The target was a DUF6318 domain-containing protein from Micrococcaceae, possibly a single domain of it. Its site combined a helical face, an exposed strand edge and the adjoining loops.

Target sequence: MPELAKKQNEEGAIAFVKYYFDLVNYSLETHTVDDITKITMRSCKVCGDNLIDPVSSRAKLKYWQVGGQYDADVESVKKTSSTEAILSFSATAEKTEIYSAPSELVARGTASEEPITGITVLRWDDGWKMFDLKFSE

Starting minibinder, 84 residues: NLDLKELLRLVRFMLGREWEFLLKTKDGEYWHLIIDKNGNPYAKSPDGREYNVSEGEPSLPFLDPEKIEKIAEKFERLLERLQR

The predicted pose of the binder on its target:
């Protein structure tokens, strides 16, 4: 974790969200969730349902992903208390392929043509943690 | 050995992307389940014909496990009808 992401201020919150997406990409490449789980609160349903559980299932079934890296930019930040920050972001993802065996493609996703926007809520509990994550519809 | 519900759960990621799932039949042919970037599911047969999988409002199945299960069930029912 970058030293800036350890600061209990708005700049630290921005750095933490960027680090969170670095850990997303790491999890997708390595099919591990240990590091990202440590910084994720159970309140973050999207974090669990849309990343941690799928990656864990792929690891168990020995499926793997090719591509699919996220590129996220933080667009706004506001501390709402000493222990809470709310940030907006935009993100794109690369073309994705999921394989069950060499030459056995089971799923593919197109690259993002336009960024998708979202909001994240951070809580401070011995460091910043992901409390909530939502994408705009 | 992996059913459709499990396959759909493997890719529960961000909106704004089209996803295509390749499902091999016992005859070695592929059916495709496509969920477009707005969440609309449709099926494509091995000979290229397209079928609507859902007649309801568009859904965002990658955010809700119950919607994933409904899409999987509707697709399986469609395949059963077309293979009679």
């Amino acid at each position: 974790m970058p030293e800036l992401a350890k600061k209990q201020n708005e700049e630290g919150a921005i750095a933490f969200v960027k680090y969170y997406f670095d850990l997303v990409n790491y999890s997708l490449e390595t099919h591990t969730v240990d590091d990202i789980t440590k910084i994720t609160m159970r309140s973050c349903k999207v974090c669990g349902d849309n990343l941690i559980d799928p990656v864990s299932s792929r690891a168990k079934l020995k499926y793997w992903q090719v591509g699919g890296q996220y590129d996220a930019d933080v667009e706004s930040v506001k501390k709402t208390s000493s222990t809470e920050a709310i940030l907006s972001f935009s993100a794109t993802a690369e073309k994705t392929e999921i394989y069950s065996a060499p030459s056995e493609l089971v799923a593919r996703g197109t690259a993002s043509e336009e960024p998708i926007t979202g909001i994240t809520v951070l809580r401070w509990d011995d460091g910043w943690k992901m409390f909530d994550l939502k994408f705009s519809e | 050995n992996l059913d459709l519900k499990e396959l759909l759960r493997l890719v529960r990621f961000m909106l704004g992307r089209e996803w295509e799932f390749l499902l091999k039949t016992k005859d070695g042919e592929y059916w495709h389940l496509i969920i477009d970037k707005n969440g609309n599911p449709y099926a494509k047969s091995p000979d290229g014909r397209e079928y609507n999988v859902s007649e309801g409002e568009p859904s965002l199945p990658f955010l809700d496990p119950e919607k994933i299960e409904k899409i999987a069930e509707k697709f399986e029912r469609l395949l059963e009808r077309l293979q009679r």

All structures and binding changes were computed, and none was confirmed by measurement.

At the outset, the binder's first helix rested near target Arg58 and Tyr63, the following loop crossed Tyr70, and its first strand paired with the target's backbone at Val106 and Arg108. Each round modified the baseline, the best design up to that point.

## Round 1: Arg12

The run began with asparagine in place of Arg12, a loop residue hydrogen-bonded to target Asp49 and Asn50. The variant was predicted to bind better and became the baseline. Asn12 hydrogen-bonded to target Arg58 and Tyr70, and binder Arg17 also reached Tyr70. A short, neutral amide probably sat more comfortably beside Arg58 than another positive charge did.

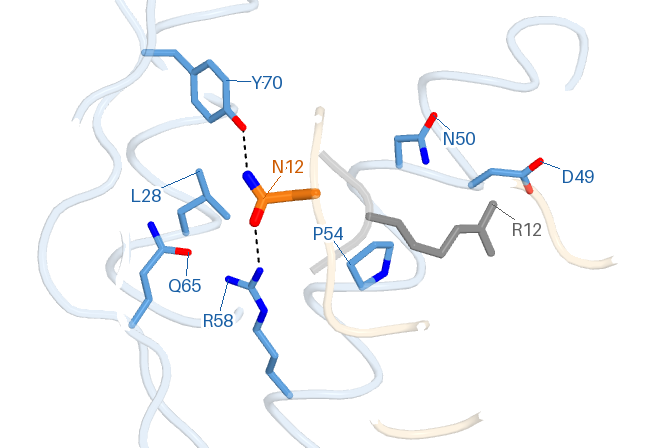
Asparagine (orange) in place of Arg12 (gray), with target residues including Asp49, Asn50, Arg58 and Tyr70 in blue. These views use one predicted model apiece and draw its polar contacts as dashes; the discussion ignores those that don't recur across predictions.

## Round 2: Leu10, Leu15 and Phe21

Glutamate went in place of Leu10, phenylalanine in place of Leu15 and arginine in place of Phe21. On the target, Leu10 had touched Ser57, Arg58 and Tyr63; Leu15 had touched Tyr70, Ile116 and Phe135; and Phe21 had covered Ala107. The combination was predicted to be deleterious. Glu10 lost Ser57, Phe15 lost Tyr70, and Arg21 shifted to target Val106. Charging two hydrophobic positions was a plausible cause, though no substitution was isolated.

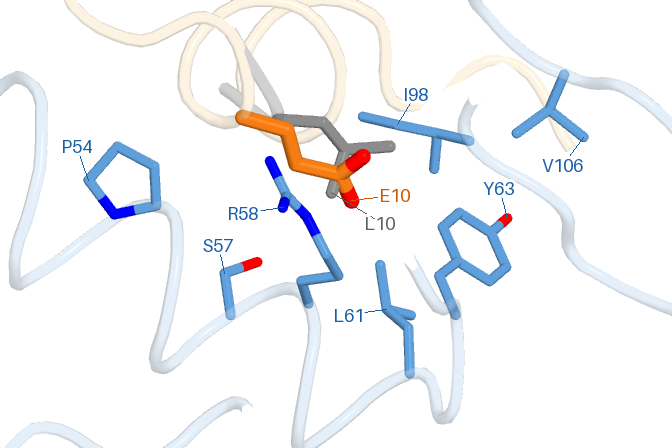
Glutamate in place of Leu10, near target Ser57, Arg58 and Tyr63.

## Round 3: Met14

Next came phenylalanine in place of Met14, a loop residue with no consistent target contact. It was predicted to be neutral and was not kept. The ring found no lasting partner either, which likely explained the indifference.

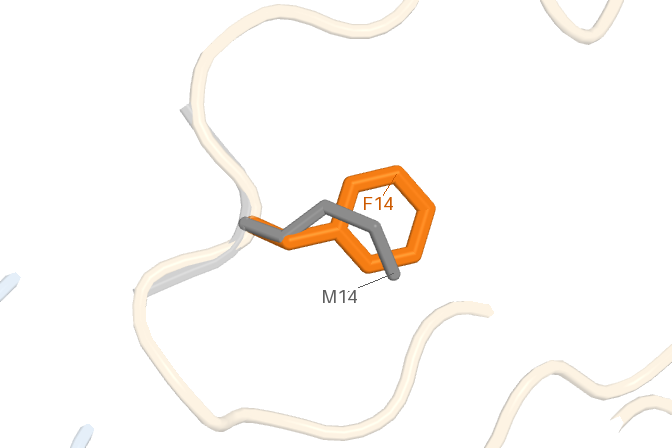
Phenylalanine in place of Met14, with no target residue near enough to draw.

## Round 4: Arg9, Val11 and Leu60

This round put lysine in place of Arg9, alanine in place of Val11 and isoleucine in place of Leu60. Arg9 had grazed target Pro54, Val11 had skimmed Pro54 and Arg58, and Leu60 had brushed Glu137. Binding was predicted to stay about the same, so the baseline stood. Lys9 and Ala11 remained marginal and Ile60 held no contact, suggesting that these peripheral positions tolerated modest changes.

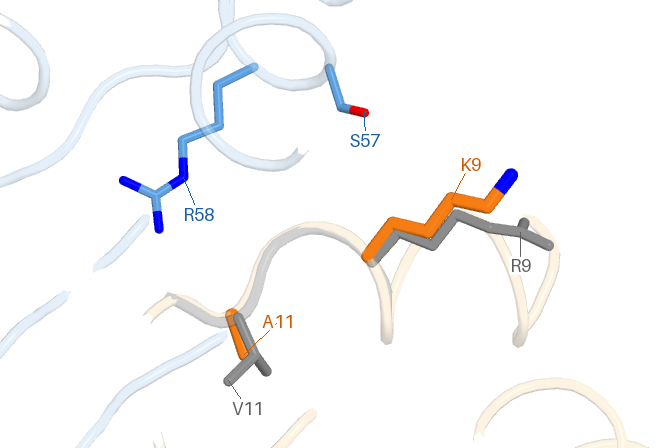
Alanine in place of Val11 and lysine in place of Arg9, near target Ser57 and Arg58.

## Round 5: Trp19, Pro61 and Phe62

Tyrosine went in place of Trp19, serine in place of Pro61 and tyrosine in place of Phe62. From the strand, Trp19 had lain against target Thr96, Arg108 and Gly109; in a later loop, Pro61 had only brushed target Ser136 and Glu137, and Phe62 had grazed Asn50. Together they were predicted to stabilize the complex, and all three were carried forward.

Tyr19 kept Arg108 and Gly109. Ser61 met target Phe135 and hydrogen-bonded to the Ser136 backbone, which proline's side chain cannot do, while Tyr62 settled against target Val46 and Asn50. A better-seated loop may have supplied the gain, but the credit could not be divided.

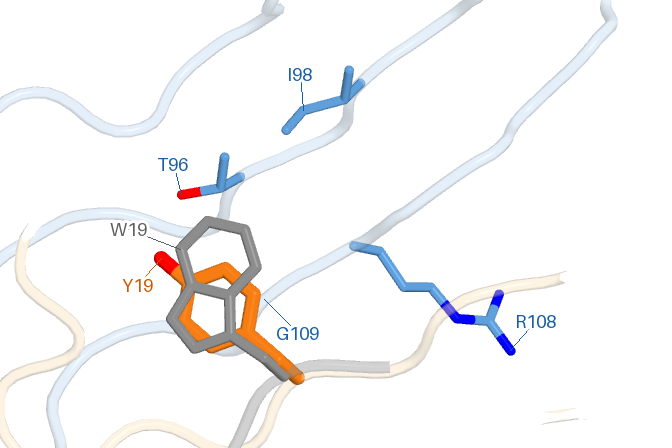
Tyrosine in place of Trp19, beside target Thr96, Ile98, Arg108 and Gly109.

## Round 6: Leu7, Leu15 and Arg17

The substitutions were tryptophan in place of Leu7, methionine in place of Leu15 and leucine in place of Arg17. Leu7 had touched target Val106, and Leu15 the patch around Tyr70 and Ile116. Arg17 had lain along target Ala93 and Thr110 to Ser112, hydrogen-bonding to Thr96 and the Glu94 backbone. This variant was predicted to bind far worse. Trp7 and Met15 kept the old partners, but Leu17 retained only Ala93 and Ala111. Its missing hydrogen bonds were the leading suspect, although it was not tested alone.

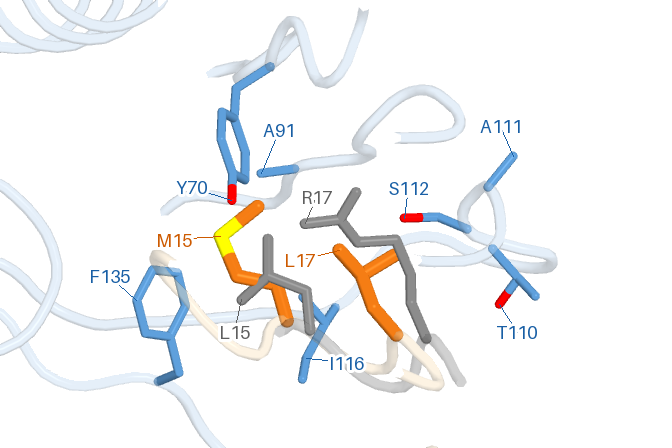
Leucine in place of Arg17 and methionine in place of Leu15, near target Tyr70, Ala111 and Ile116.

## Round 7: Phe13

Valine was tried in place of Phe13, whose ring reached from the loop to target Val46, Asn50, Leu51, Tyr70, Leu133 and Phe135. The substitution was predicted to be harmful. Val13 made only a backbone hydrogen bond to Asn50, and binder Asn12 lost its bond to target Arg58. Valine was apparently too small to fill this largely hydrophobic pocket.

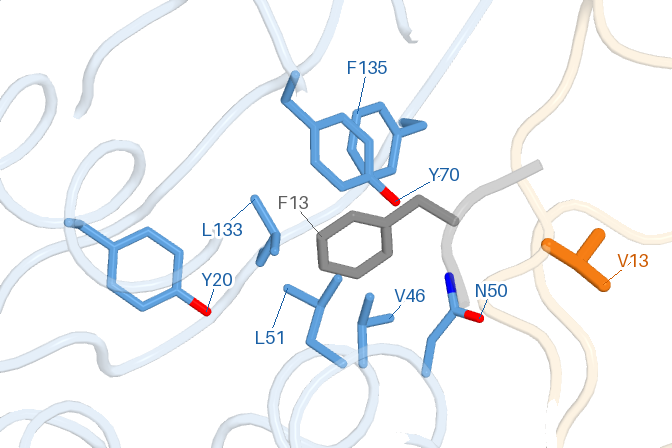
Valine in place of Phe13, among target Val46, Leu51, Tyr70, Leu133 and Phe135.

## Round 8: Glu6, Tyr19 and Phe21

Here phenylalanine went in place of Glu6, aspartate in place of Tyr19 and histidine in place of Phe21. Glu6, on the helix, had no regular partner, whereas the two strand aromatics covered target Ala107 to Gly109. The set was predicted to destabilize the complex severely. No reliable binding arrangement emerged, so blaming the loss of hydrophobic cover along the strand remained conjecture.

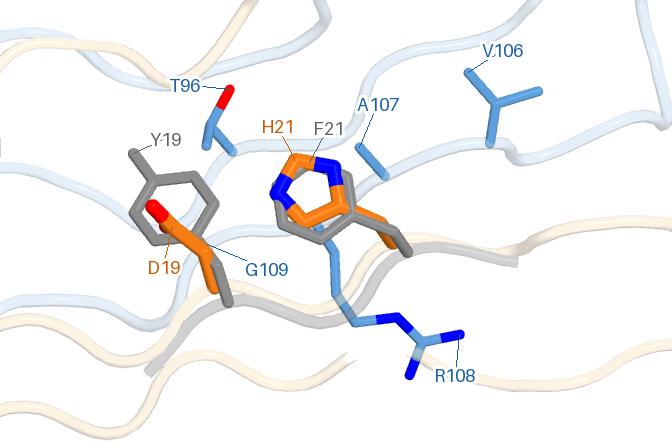
Histidine in place of Phe21 and aspartate in place of Tyr19, with target Ala107, Arg108 and Gly109.

## Round 9: Leu22

Isoleucine went in place of Leu22, a strand residue that touched target Val106 and paired with its backbone. This was predicted to be beneficial, and it joined the baseline. Ile22 preserved both interactions and added target Leu105. Beta-branched side chains favor strand geometry, so a steadier strand may have contributed alongside the extra packing.

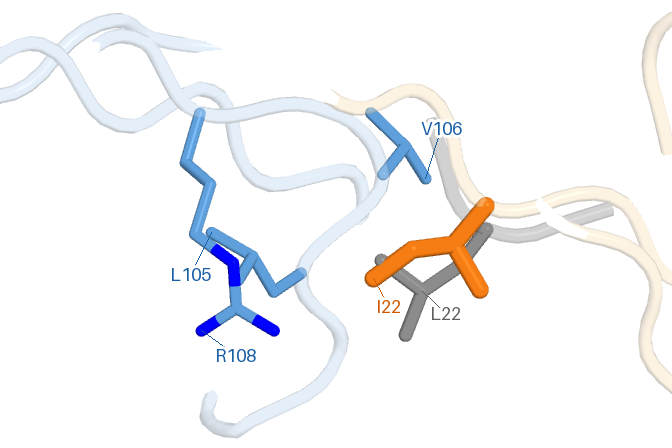
Isoleucine in place of Leu22, beside target Leu105, Val106 and Arg108.

## Round 10: Glu18

Just before the strand came threonine in place of Glu18, whose backbone hydrogen-bonded to target Thr110. The design was predicted to bind worse. Thr18 kept those bonds, so the local contacts did not explain the result; farther away, binder Asn12 lost a bond to the target's Asn50 backbone.

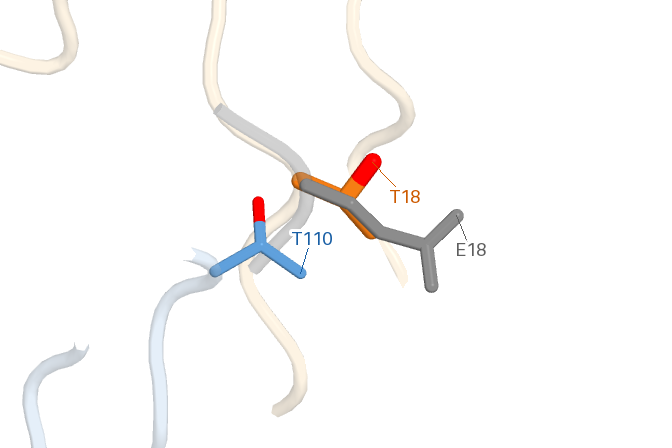
Threonine in place of Glu18, next to target Thr110.

## Round 11: Met14

Phenylalanine in place of Met14 returned on the newer baseline, where methionine still lacked a consistent contact. This time it was predicted to be deleterious. The ring now reached target Tyr70, Ala91 to Ala93, Ile116 and Phe135, while binder Asn12 lost its packing with Tyr70 and Phe13 lost target Val46. Seemingly harmless while away from the target, the ring may have unsettled its neighbors once it entered the interface.

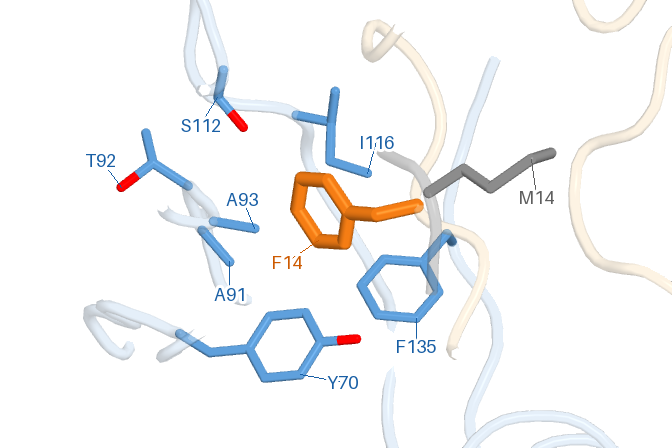
Phenylalanine in place of Met14, near target Tyr70, Ala91, Ile116 and Phe135.

## Round 12: Gly56, Ser61 and Lys67

Valine went in place of Gly56, alanine in place of Ser61 and arginine in place of Lys67. Only Ser61 had steadily engaged the target, at Phe135 and Ser136. The trio was predicted to be harmful. Val56 and Arg67 stayed out of contact, Ala61 merely grazed Phe135, and binder Phe13 lost part of its pocket. Removing the serine's hydrogen bond was a likely, though unisolated, cause.

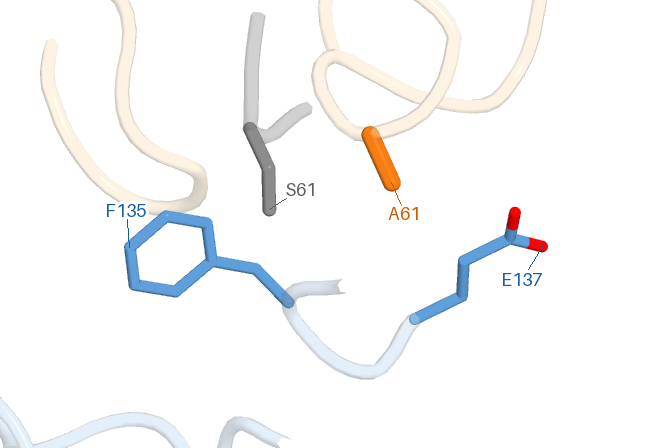
Alanine in place of Ser61, near target Phe135 and Glu137, with the old binder superposed on the new pose.

## Round 13: Phe21

This round put leucine in place of Phe21, which rested on target Ala107. Predicted binding was worse. Leu21 hardly reached target Val106 and Ala107, and binder Phe13 slipped from target Val46 and Asn50. Hydrophobicity alone seemed insufficient, perhaps because covering so small a residue as alanine took a broad ring.

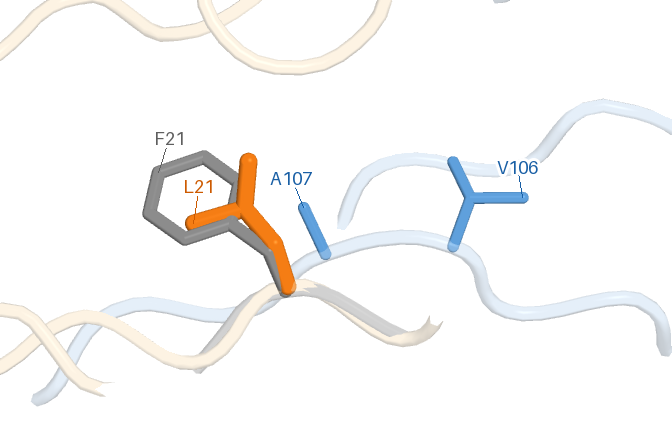
Leucine in place of Phe21, beside target Val106 and Ala107.

## Round 14: Leu2, Arg17 and Glu18

Isoleucine went in place of Leu2, methionine in place of Arg17 and threonine in place of Glu18. Leu2 had touched target Leu61 and Tyr63; Arg17 had hydrogen-bonded to target Glu94 and Thr96, and Glu18 to Thr110. The combination was predicted to destabilize the complex. Ile2 lost Leu61, Met17 lay along the target loop without arginine's bonds, and Thr18 kept its backbone bonds. Either loss could have mattered, but Thr18 alone had already been predicted to be harmful.

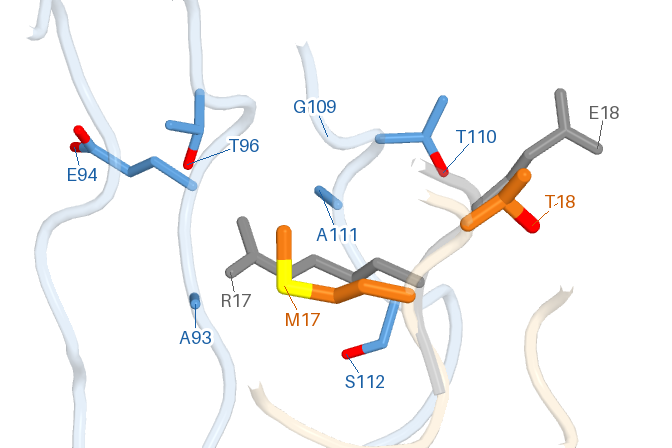
Methionine in place of Arg17 and threonine in place of Glu18, near target Glu94, Thr96 and Thr110.

## Round 15: Leu2

Near the binder's amino terminus came arginine in place of Leu2, which lay against target Leu61 and Tyr63. The variant was predicted to bind worse. Arg2 hydrogen-bonded to Tyr63, touched target Val106 and formed a salt bridge with Glu104. These polar contacts, probably competing with water, apparently did not repay the lost hydrophobic packing.

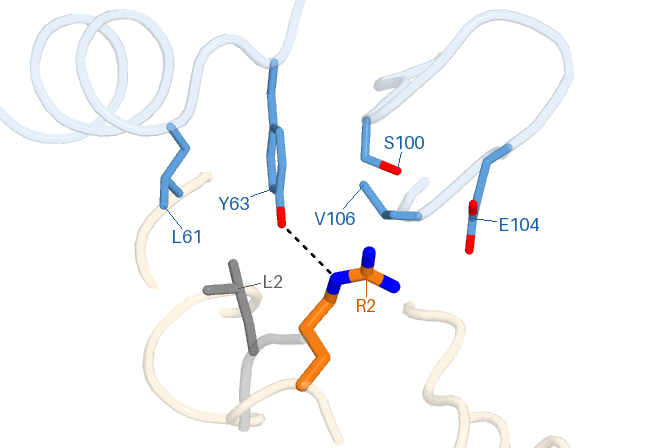
Arginine in place of Leu2, near target Leu61, Tyr63, Glu104 and Val106.

## Round 16: Phe21

Aspartate was tried in place of Phe21, the ring over target Ala107. It was predicted to be strongly deleterious. The binder could not be placed with confidence, leaving no contacts to interpret. A short, charged residue with little preference for strands presumably suited this nonpolar spot even less than leucine had.

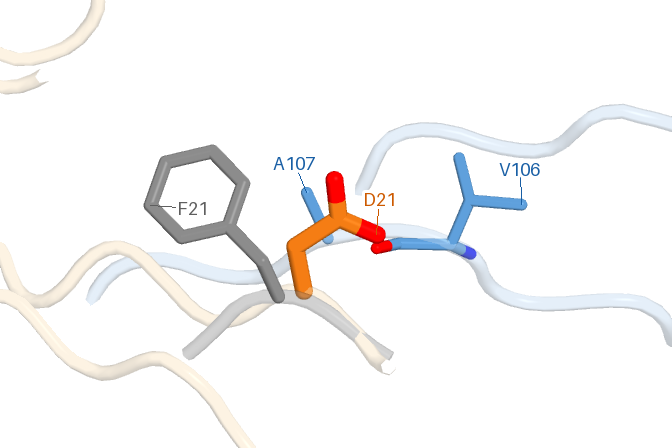
Aspartate in place of Phe21, near target Val106 and Ala107, with the variant superposed on the earlier pose.

## Round 17: Leu10

Arginine went in place of Leu10, the helix residue nestled among target Ser57, Arg58, Leu61 and Tyr63. The design was predicted to bind far worse. Arg10 kept most partners but lost Ser57, and binder Leu2 came away from Leu61 and Tyr63. Repulsion from Arg58 may have contributed, although glutamate here had also belonged to a losing variant, consistent with a preference for a nonpolar side chain.

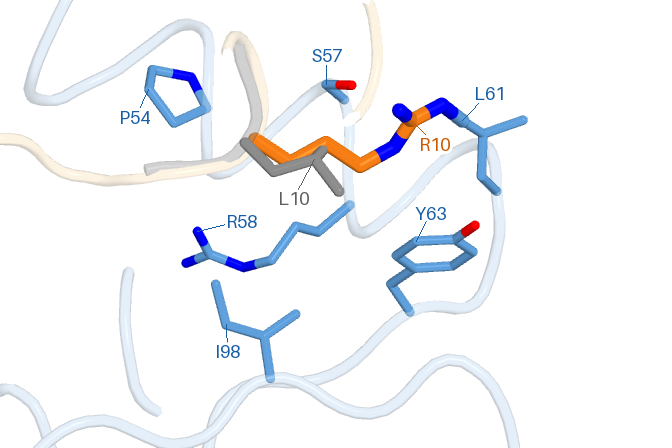
Arginine in place of Leu10, among target Ser57, Arg58, Leu61 and Tyr63.

## The resulting design

The best design was the baseline from round 9, carrying Asn12, Tyr19, Ile22, Ser61 and Tyr62. It was predicted to bind far better than the start, with a confidently modelled interface.

Final sequence: NLDLKELLRLVNFMLGREYEFILKTKDGEYWHLIIDKNGNPYAKSPDGREYNVSEGEPSLSYLDPEKIEKIAEKFERLLERLQR

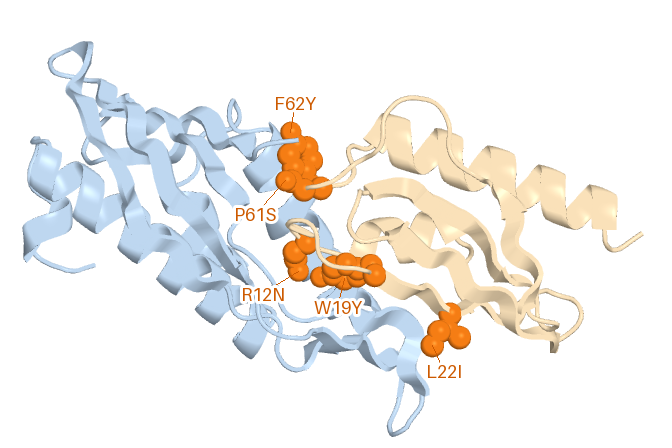
The final complex, with the target pale blue, the binder pale orange and the substituted side chains as orange spheres.

## What this target wants

The predictions favored a binder strand paired with target Val106 to Arg108, with an aromatic residue at binder position 19, phenylalanine at 21 and beta-branched isoleucine at 22. Against target Leu61 and Tyr63, they favored leucines at binder positions 2 and 10.

The binder's intervening loop did best with a neutral hydrogen-bonding residue at 12, a large ring in the hydrophobic pocket at 13, and glutamate rather than threonine at 18. Binder Leu15, the hydrogen-bonding Arg17, and Ser61 and Tyr62 also looked worth keeping, though the evidence came only from combined substitutions.

The predictions argued against charge at binder positions 2, 10 and 21, and against smaller side chains at 13 and 21. They also disfavored new contacts gained at the expense of established ones, as with arginine at 2 or phenylalanine at 14.